Designing a minibinder for HitA

The target is the bacterial protein HitA: MDNCIFCKIAAKEIPAQTVYEDGEMVCFKDINPAAPLHLLLIPKVHFDSLAHAAPEHQPLLGKMMLKVPEIAKASGLTDGFKTLINTGKGGGQEVFHLHIHIMGTPV

The starting design is a 93-residue minibinder: NYSEKELKEIKKIFYKKRKEIKEDLIEEGFELLEKKQRPFNFGINEETGTPFLGFRYKVRYKGEKYLLYFFLMIYKENGELVIKMKPFVQKLQ

The two are predicted to dock like this:
Amino acid sequence: MDNCIFCKIAAKEIPAQTVYEDGEMVCFKDINPAAPLHLLLIPKVHFDSLAHAAPEHQPLLGKMMLKVPEIAKASGLTDGFKTLINTGKGGGQEVFHLHIHIMGTPV
Amino acid sequence: NYSEKELKEIKKIFYKKRKEIKEDLIEEGFELLEKKQRPFNFGINEETGTPFLGFRYKVRYKGEKYLLYFFLMIYKENGELVIKMKPFVQKLQ
Repeated sequence: MDNCIFCKIAAKEIPAQTVYEDGEMVCFKDINPAAPLHLLLIPKVHFDSLAHAAPEHQPLLGKMMLKVPEIAKASGLTDGFKTLINTGKGGGQEVFHLHIHIMGTPV
Repeated sequence: NYSEKELKEIKKIFYKKRKEIKEDLIEEGFELLEKKQRPFNFGINEETGTPFLGFRYKVRYKGEKYLLYFFLMIYKENGELVIKMKPFVQKLQ
């Protein structure tokens, strides 16, 4: 989908408050936060959801999951954090570009 | 780069523009589906130094639901603050 807001954020066509970025993923603050700190971690490559993940996404997904606690700790979530992936309309997904919510209260 | 005084002026310009956009959407027949706007994040683009404000509305229009995103950016052009807006529309289903 060429009309994907997260693809545009990853491509820097739309500004975001970025807290982490490498060649494969970017993490930024949600513009409509549901917690004192609410981050979205996305792959730069687009696929719609966790249910659309394919074998070629396995190394990327592994890297993303290991990055979550690093980003959380660096952002002040040292006493724990919520990690959430909404999958599909029935799972509450509204933007169809895989994203991991990282939420908590920084200490 | 912008001084603290300039950033305060920029925030006021952003908030005024956001209010205008909301009022225009209502006047054009968009039904706002979220009663209260969550706090938003004012930001500075780290690579360009460009101040920005992102926000969204969840709306119904002509029977369909949408996420309407707006990204406001301010630039200095010939010594004046110029606001630019990039809208982005996502149909919900």

Every structure and outcome here is a model's prediction, not an experimental measurement.

Round 1. How does E47N+Y69W rate as a change to the binder?

Result: Most likely neutral for predicted binding. In a binder loop, Asn47 gives up the salt bridge that Glu47 makes with the target's Lys12. On the binder's third strand, Trp69 keeps tyrosine's contact with target Ile5 but trades Ile31 for Val95. The starting design remains the best design so far.

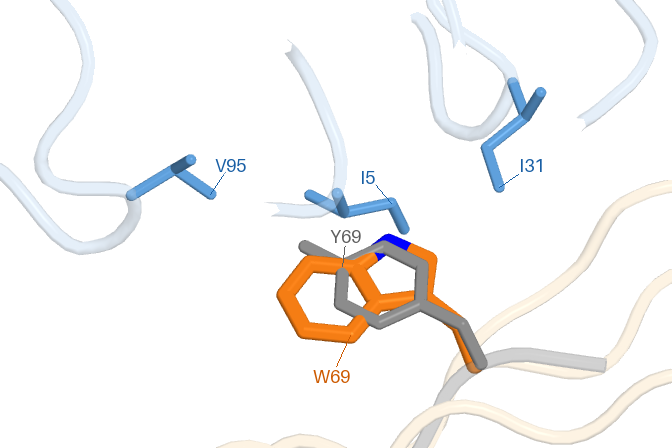
Y69W beside target Ile5, Ile31 and Val95, with the old side chain gray, the new one orange and target residues blue. The close-ups each come from a single predicted structure, whose polar contacts are dashed; the text follows the consensus of the predictions, so the two can differ.

Round 2. Would you expect N41L+Y69W to loosen the binder's hold?

Result: No, the predicted hold is about the same. On the first strand, Leu41 replaces a hydrogen bond to the target's Asp30 backbone with packing against Lys29 and Ile31. Binder Trp69 reaches target Ile5, Ile31 and Val95. The extra packing brings no clear gain, and neither substitution is kept.

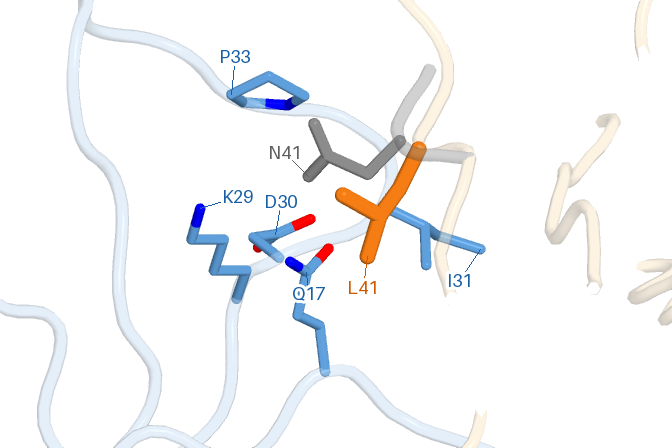
N41L near target Lys29, Asp30 and Ile31.

Round 3. Is N41L+F71A+Q93E bad news for binding?

Result: Yes, predicted binding suffers badly. The binder cannot be placed reliably, so there are no new contacts to read. Alanine removes the Phe71 ring that covers target Ile5, Ile14 and Pro15, a plausible cause, though Leu41 and the binder's new terminal Glu93 arrive with it.

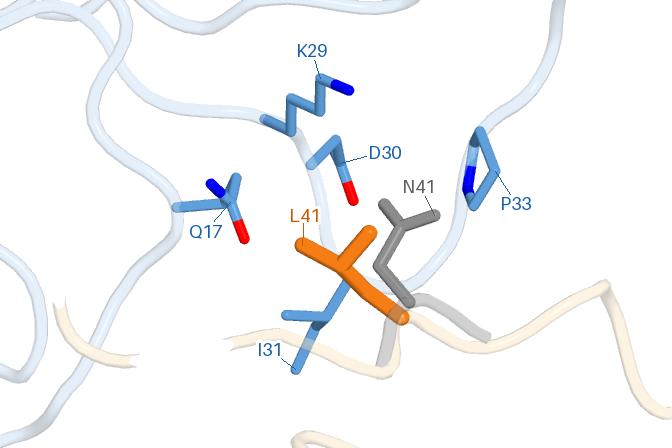
N41L with target Gln17, Lys29, Asp30 and Ile31.

Round 4. How would you rate K58D+L92H?

Result: Harmful to predicted binding, most likely. Lys58, on the binder's second strand, forms a salt bridge with target Glu94, whereas aspartate puts two negative charges together. That repulsion is the likelier cause, since binder position 92 only grazes Glu94 before and after.

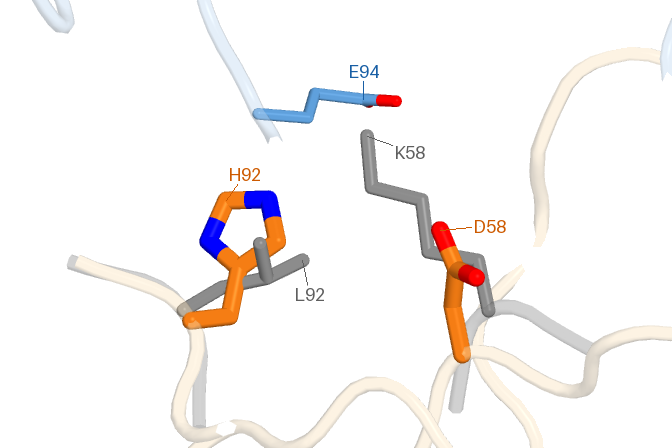
K58D and L92H around target Glu94.

Round 5. Does G54V loosen the hold on HitA?

Result: Yes, the modelled hold loosens. Val54, on the second strand, presses against target Ile31, which glycine hardly reaches. Elsewhere the binder loses its contact with target Asn32 and hydrogen bonds to Asn3 and Glu94, so the branched side chain may nudge the sheet out of position.

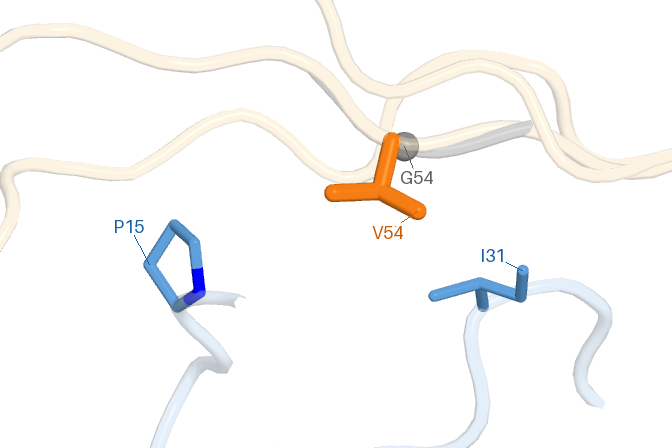
G54V beside target Pro15 and Ile31.

Round 6. Does R38L+F52W+L67A spell trouble for binding?

Result: Yes, binding is predicted to suffer. Binder Trp52 keeps phenylalanine's contacts, but Leu38 lets go of target Asn32 and Ala67 falls short of target Glu94. The binder's Arg56 also loses its salt bridge to Glu94. These losses may add up, though no single substitution can be blamed.

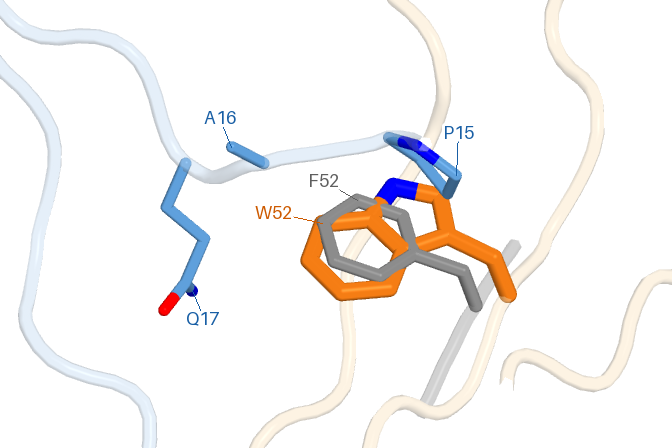
F52W against target Pro15, Ala16 and Gln17.

Round 7. What is the verdict on G43N+E46V+G54P?

Result: Probably neutral for computed binding. Binder Asn43 settles against target Gln17 and Pro54 against target Ile31, while Val46 finds no lasting partner. Hydrogen bonds to target Asp30 and Asn3 disappear, perhaps cancelling the added packing.

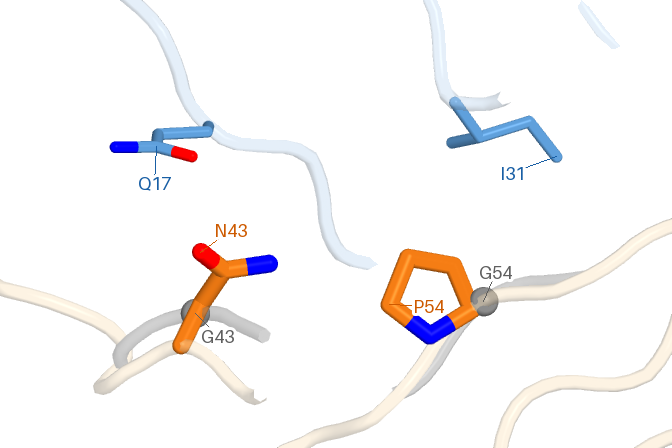
G43N and G54P with target Gln17 and Ile31.

Round 8. Would you expect E47V+F52R+L67F to weaken the grip?

Result: Yes, the predicted grip weakens. Binder Val47 loses target Lys12, and Arg52 retains target Pro15 and Ala16 but drops Gln17. Binder Phe67 adds target Val95, yet a salt bridge and a hydrogen bond to neighboring Glu94 go. Placing charged arginine on a largely nonpolar patch may be part of the cost.

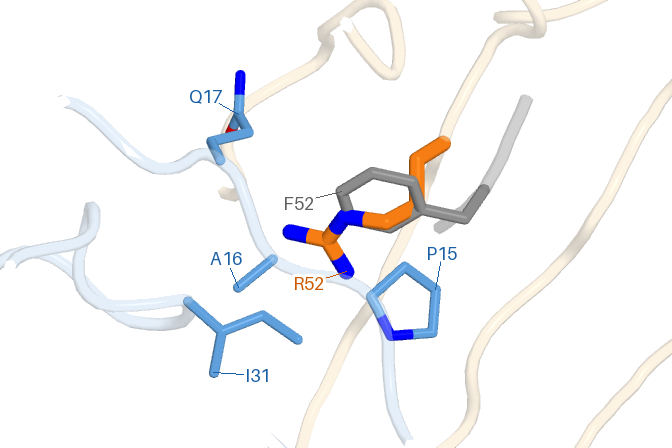
F52R beside target Pro15, Ala16 and Gln17.

Round 9. Is F55G+F88Q bad news for binding?

Result: Yes, predicted binding falls sharply. Phe88, on the binder's fourth strand, lies across target Asn3, Cys4, Ile5 and Lys8. Glutamine hydrogen-bonds to Lys8 and reaches Ile14 but abandons the rest. Binder position 55 scarcely meets the target, though glycine there could destabilize its strand, so either substitution may contribute.

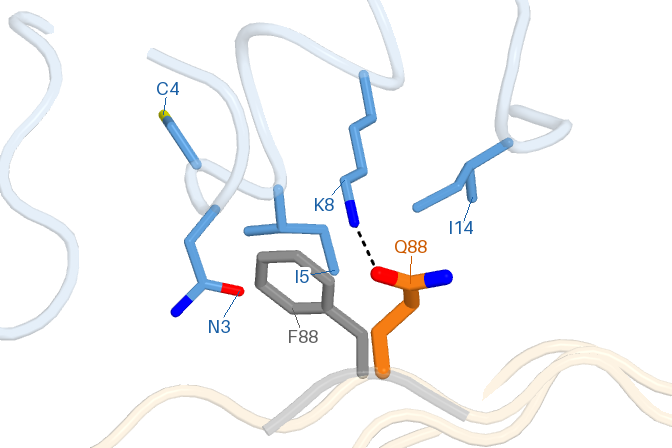
F88Q among target Asn3, Cys4, Ile5, Lys8 and Ile14.

Round 10. How does Q90V+Q93A rate?

Result: Neutral, most likely, for predicted binding. Binder Val90 cannot make glutamine's hydrogen bond to the target's Glu94 backbone, while Ala93 rests against target Lys89. Elsewhere, hydrogen bonds also give way to packing. The starting design is still the best design so far.

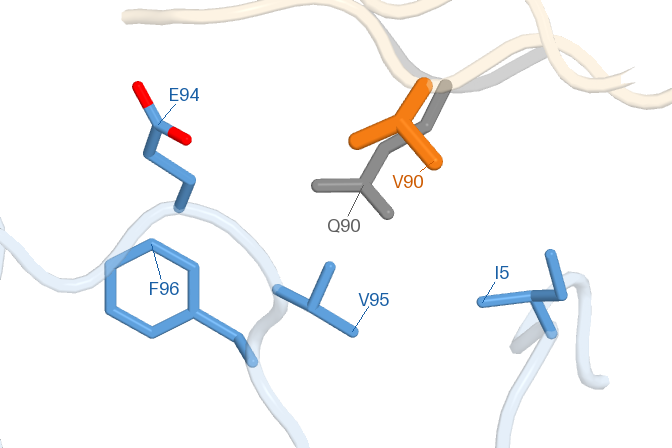
Q90V near target Glu94, Val95 and Phe96.

Round 11. Does F40P+E46S loosen the binder's hold?

Result: No, the predicted hold tightens. Where the binder's Glu46 only brushes target Thr18, Ser46 hydrogen-bonds to that residue's backbone and pairs its own backbone with target Ala16. A small polar residue seems to let this loop sit closer. Binder Pro40 remains at the fringe of target Ile31, but could help by stiffening its loop. Both substitutions carry forward.

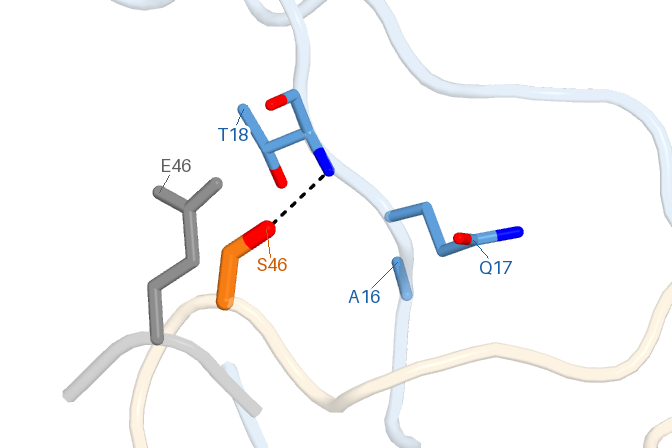
E46S alongside target Ala16, Gln17 and Thr18.

Round 12. Is F42T+S46I+F52I a setback for binding?

Result: Yes, computed binding drops below that of the best design so far. Binder Ile46 loses both of serine's hydrogen bonds, and Thr42 has no stable contact. Ile52 still covers target Pro15, Ala16 and Gln17, adding a backbone hydrogen bond to the last, so the bulky nonpolar residue at 46 is the leading suspect.

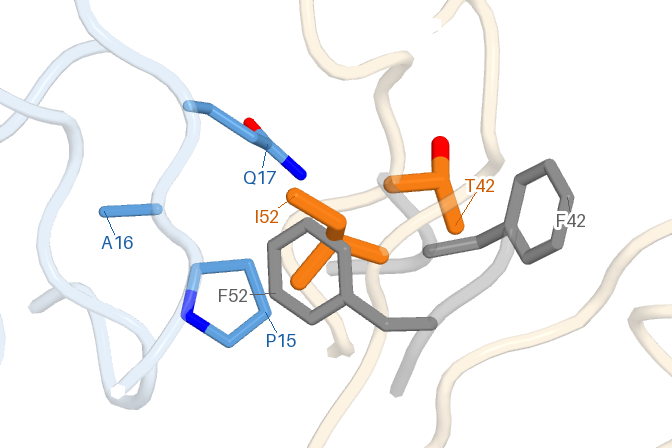
F52I and F42T with target Pro15, Ala16 and Gln17.

Round 13. How would you rate F71M?

Result: Very harmful to predicted binding, most likely. From the binder's third strand, Phe71 spans target Ile5, Ile14, Pro15 and Ile31. Methionine keeps only Pro15, and the binder's Ser46 hydrogen bonds vanish too. This lone substitution suggests that being hydrophobic is not enough here: the patch appears to need a broad, rigid ring.

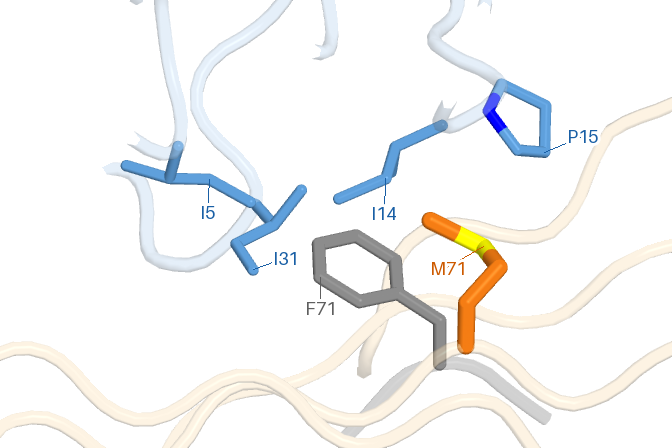
F71M among target Ile5, Ile14, Pro15 and Ile31.

Round 14. Would you expect E47N to loosen the hold?

Result: No, it tightens the modelled hold and is kept. The binder's Glu47 forms a salt bridge with target Lys12 but now also sits near target Glu21. Neutral asparagine hydrogen-bonds to Lys12 and probably relieves the repulsion. In round 1 it came with Y69W and a different neighbor at 46, which may explain why no gain appeared there.

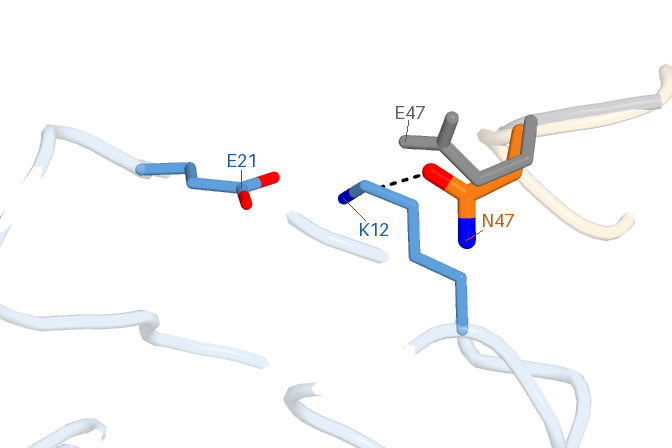
E47N with target Lys12 and Glu21.

Round 15. Is R38V+F42Y bad news for binding?

Result: No, the prediction is neutral news. Binder Val38 leans on target Asn32, which arginine only skims in the best design so far, and Tyr42 stays as marginal to target Gln17 as phenylalanine. Neither is kept.

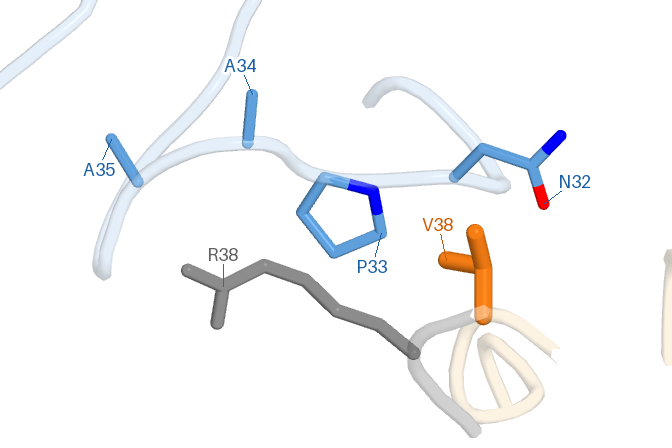
R38V near target Asn32, Pro33 and Ala34.

Round 16. What is the verdict on N41L+N47S+L92M?

Result: Beneficial for predicted binding, most likely. Binder Leu41 nestles against target Lys29 and Ile31 and forms a backbone-to-backbone hydrogen bond with Ile31, absent in round 2. Ser47 still touches target Lys12 without the hydrogen bond, and Met92 stays peripheral. Binder Ile44 also gains a backbone hydrogen bond to target Gln17. A better-seated first strand may be the reason, but the three substitutions share the credit and all carry forward.

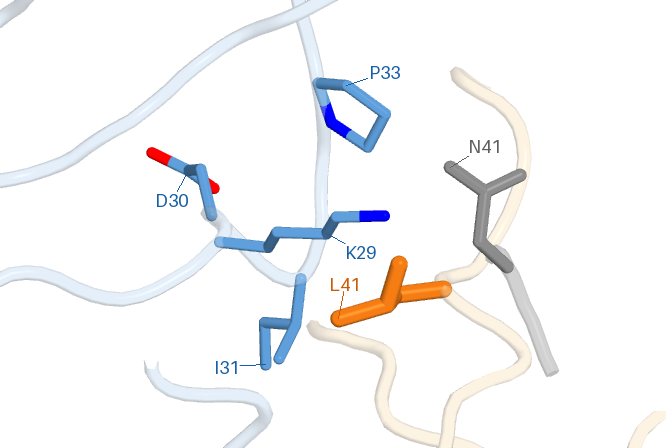
N41L beside target Lys29, Asp30, Ile31 and Pro33.

Round 17. Does L41K+S46D+F71V loosen the grip on HitA?

Result: Yes, the predicted grip is far looser. No trustworthy bound arrangement emerges, so contacts cannot explain it. Binder positions 41 and 46 become charged and 71 loses its ring, a loss shared with rounds 3 and 13, but the effects cannot be separated.

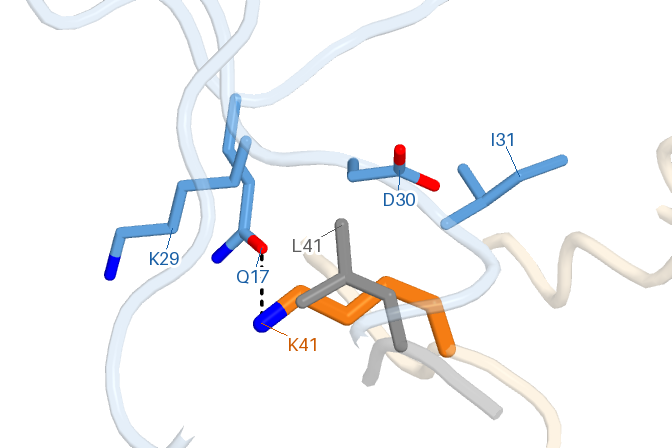
L41K with target Gln17, Lys29, Asp30 and Ile31.

The best design overall comes from round 16. It differs from the start by F40P+N41L+E46S+E47S+L92M and is predicted to bind far better, with a confidently modelled interface.

Its sequence is: NYSEKELKEIKKIFYKKRKEIKEDLIEEGFELLEKKQRPPLFGINSSTGTPFLGFRYKVRYKGEKYLLYFFLMIYKENGELVIKMKPFVQKMQ

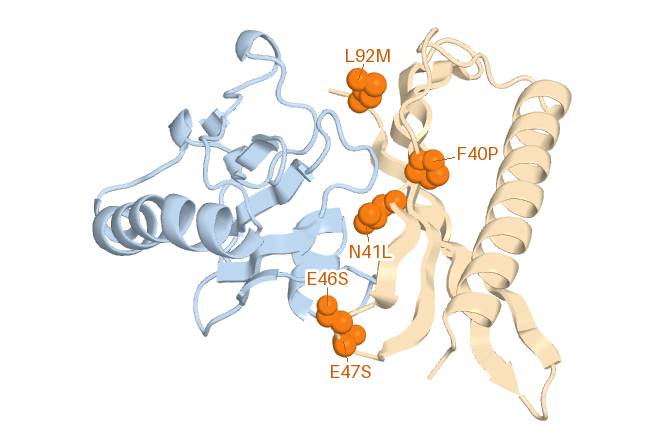
The final complex, with the target pale blue, the binder pale orange and side chains that differ from the start as orange spheres.

So what does HitA want from a binder? The predictions favor an aromatic sheet face: Phe71 over target Ile5, Ile14, Pro15 and Ile31, flanked by the binder's Phe52, Tyr69 and Phe88. Along the edge, they favor leucine at 41 against target Lys29 and Ile31, serine at 46 bonding to the backbone of target Ala16 and Thr18, and an uncharged polar residue at 47 by target Lys12. The gains at 41 and 46 appear only alongside other substitutions. Positive side chains at 56 and 58 complement target Glu94.

The predictions argue most clearly against removing the ring at 71. They also disfavor valine at 54 and, on the evidence of combined substitutions, losing the ring at 88, a negative charge at 58, or a bulky nonpolar replacement for the binder's Ser46.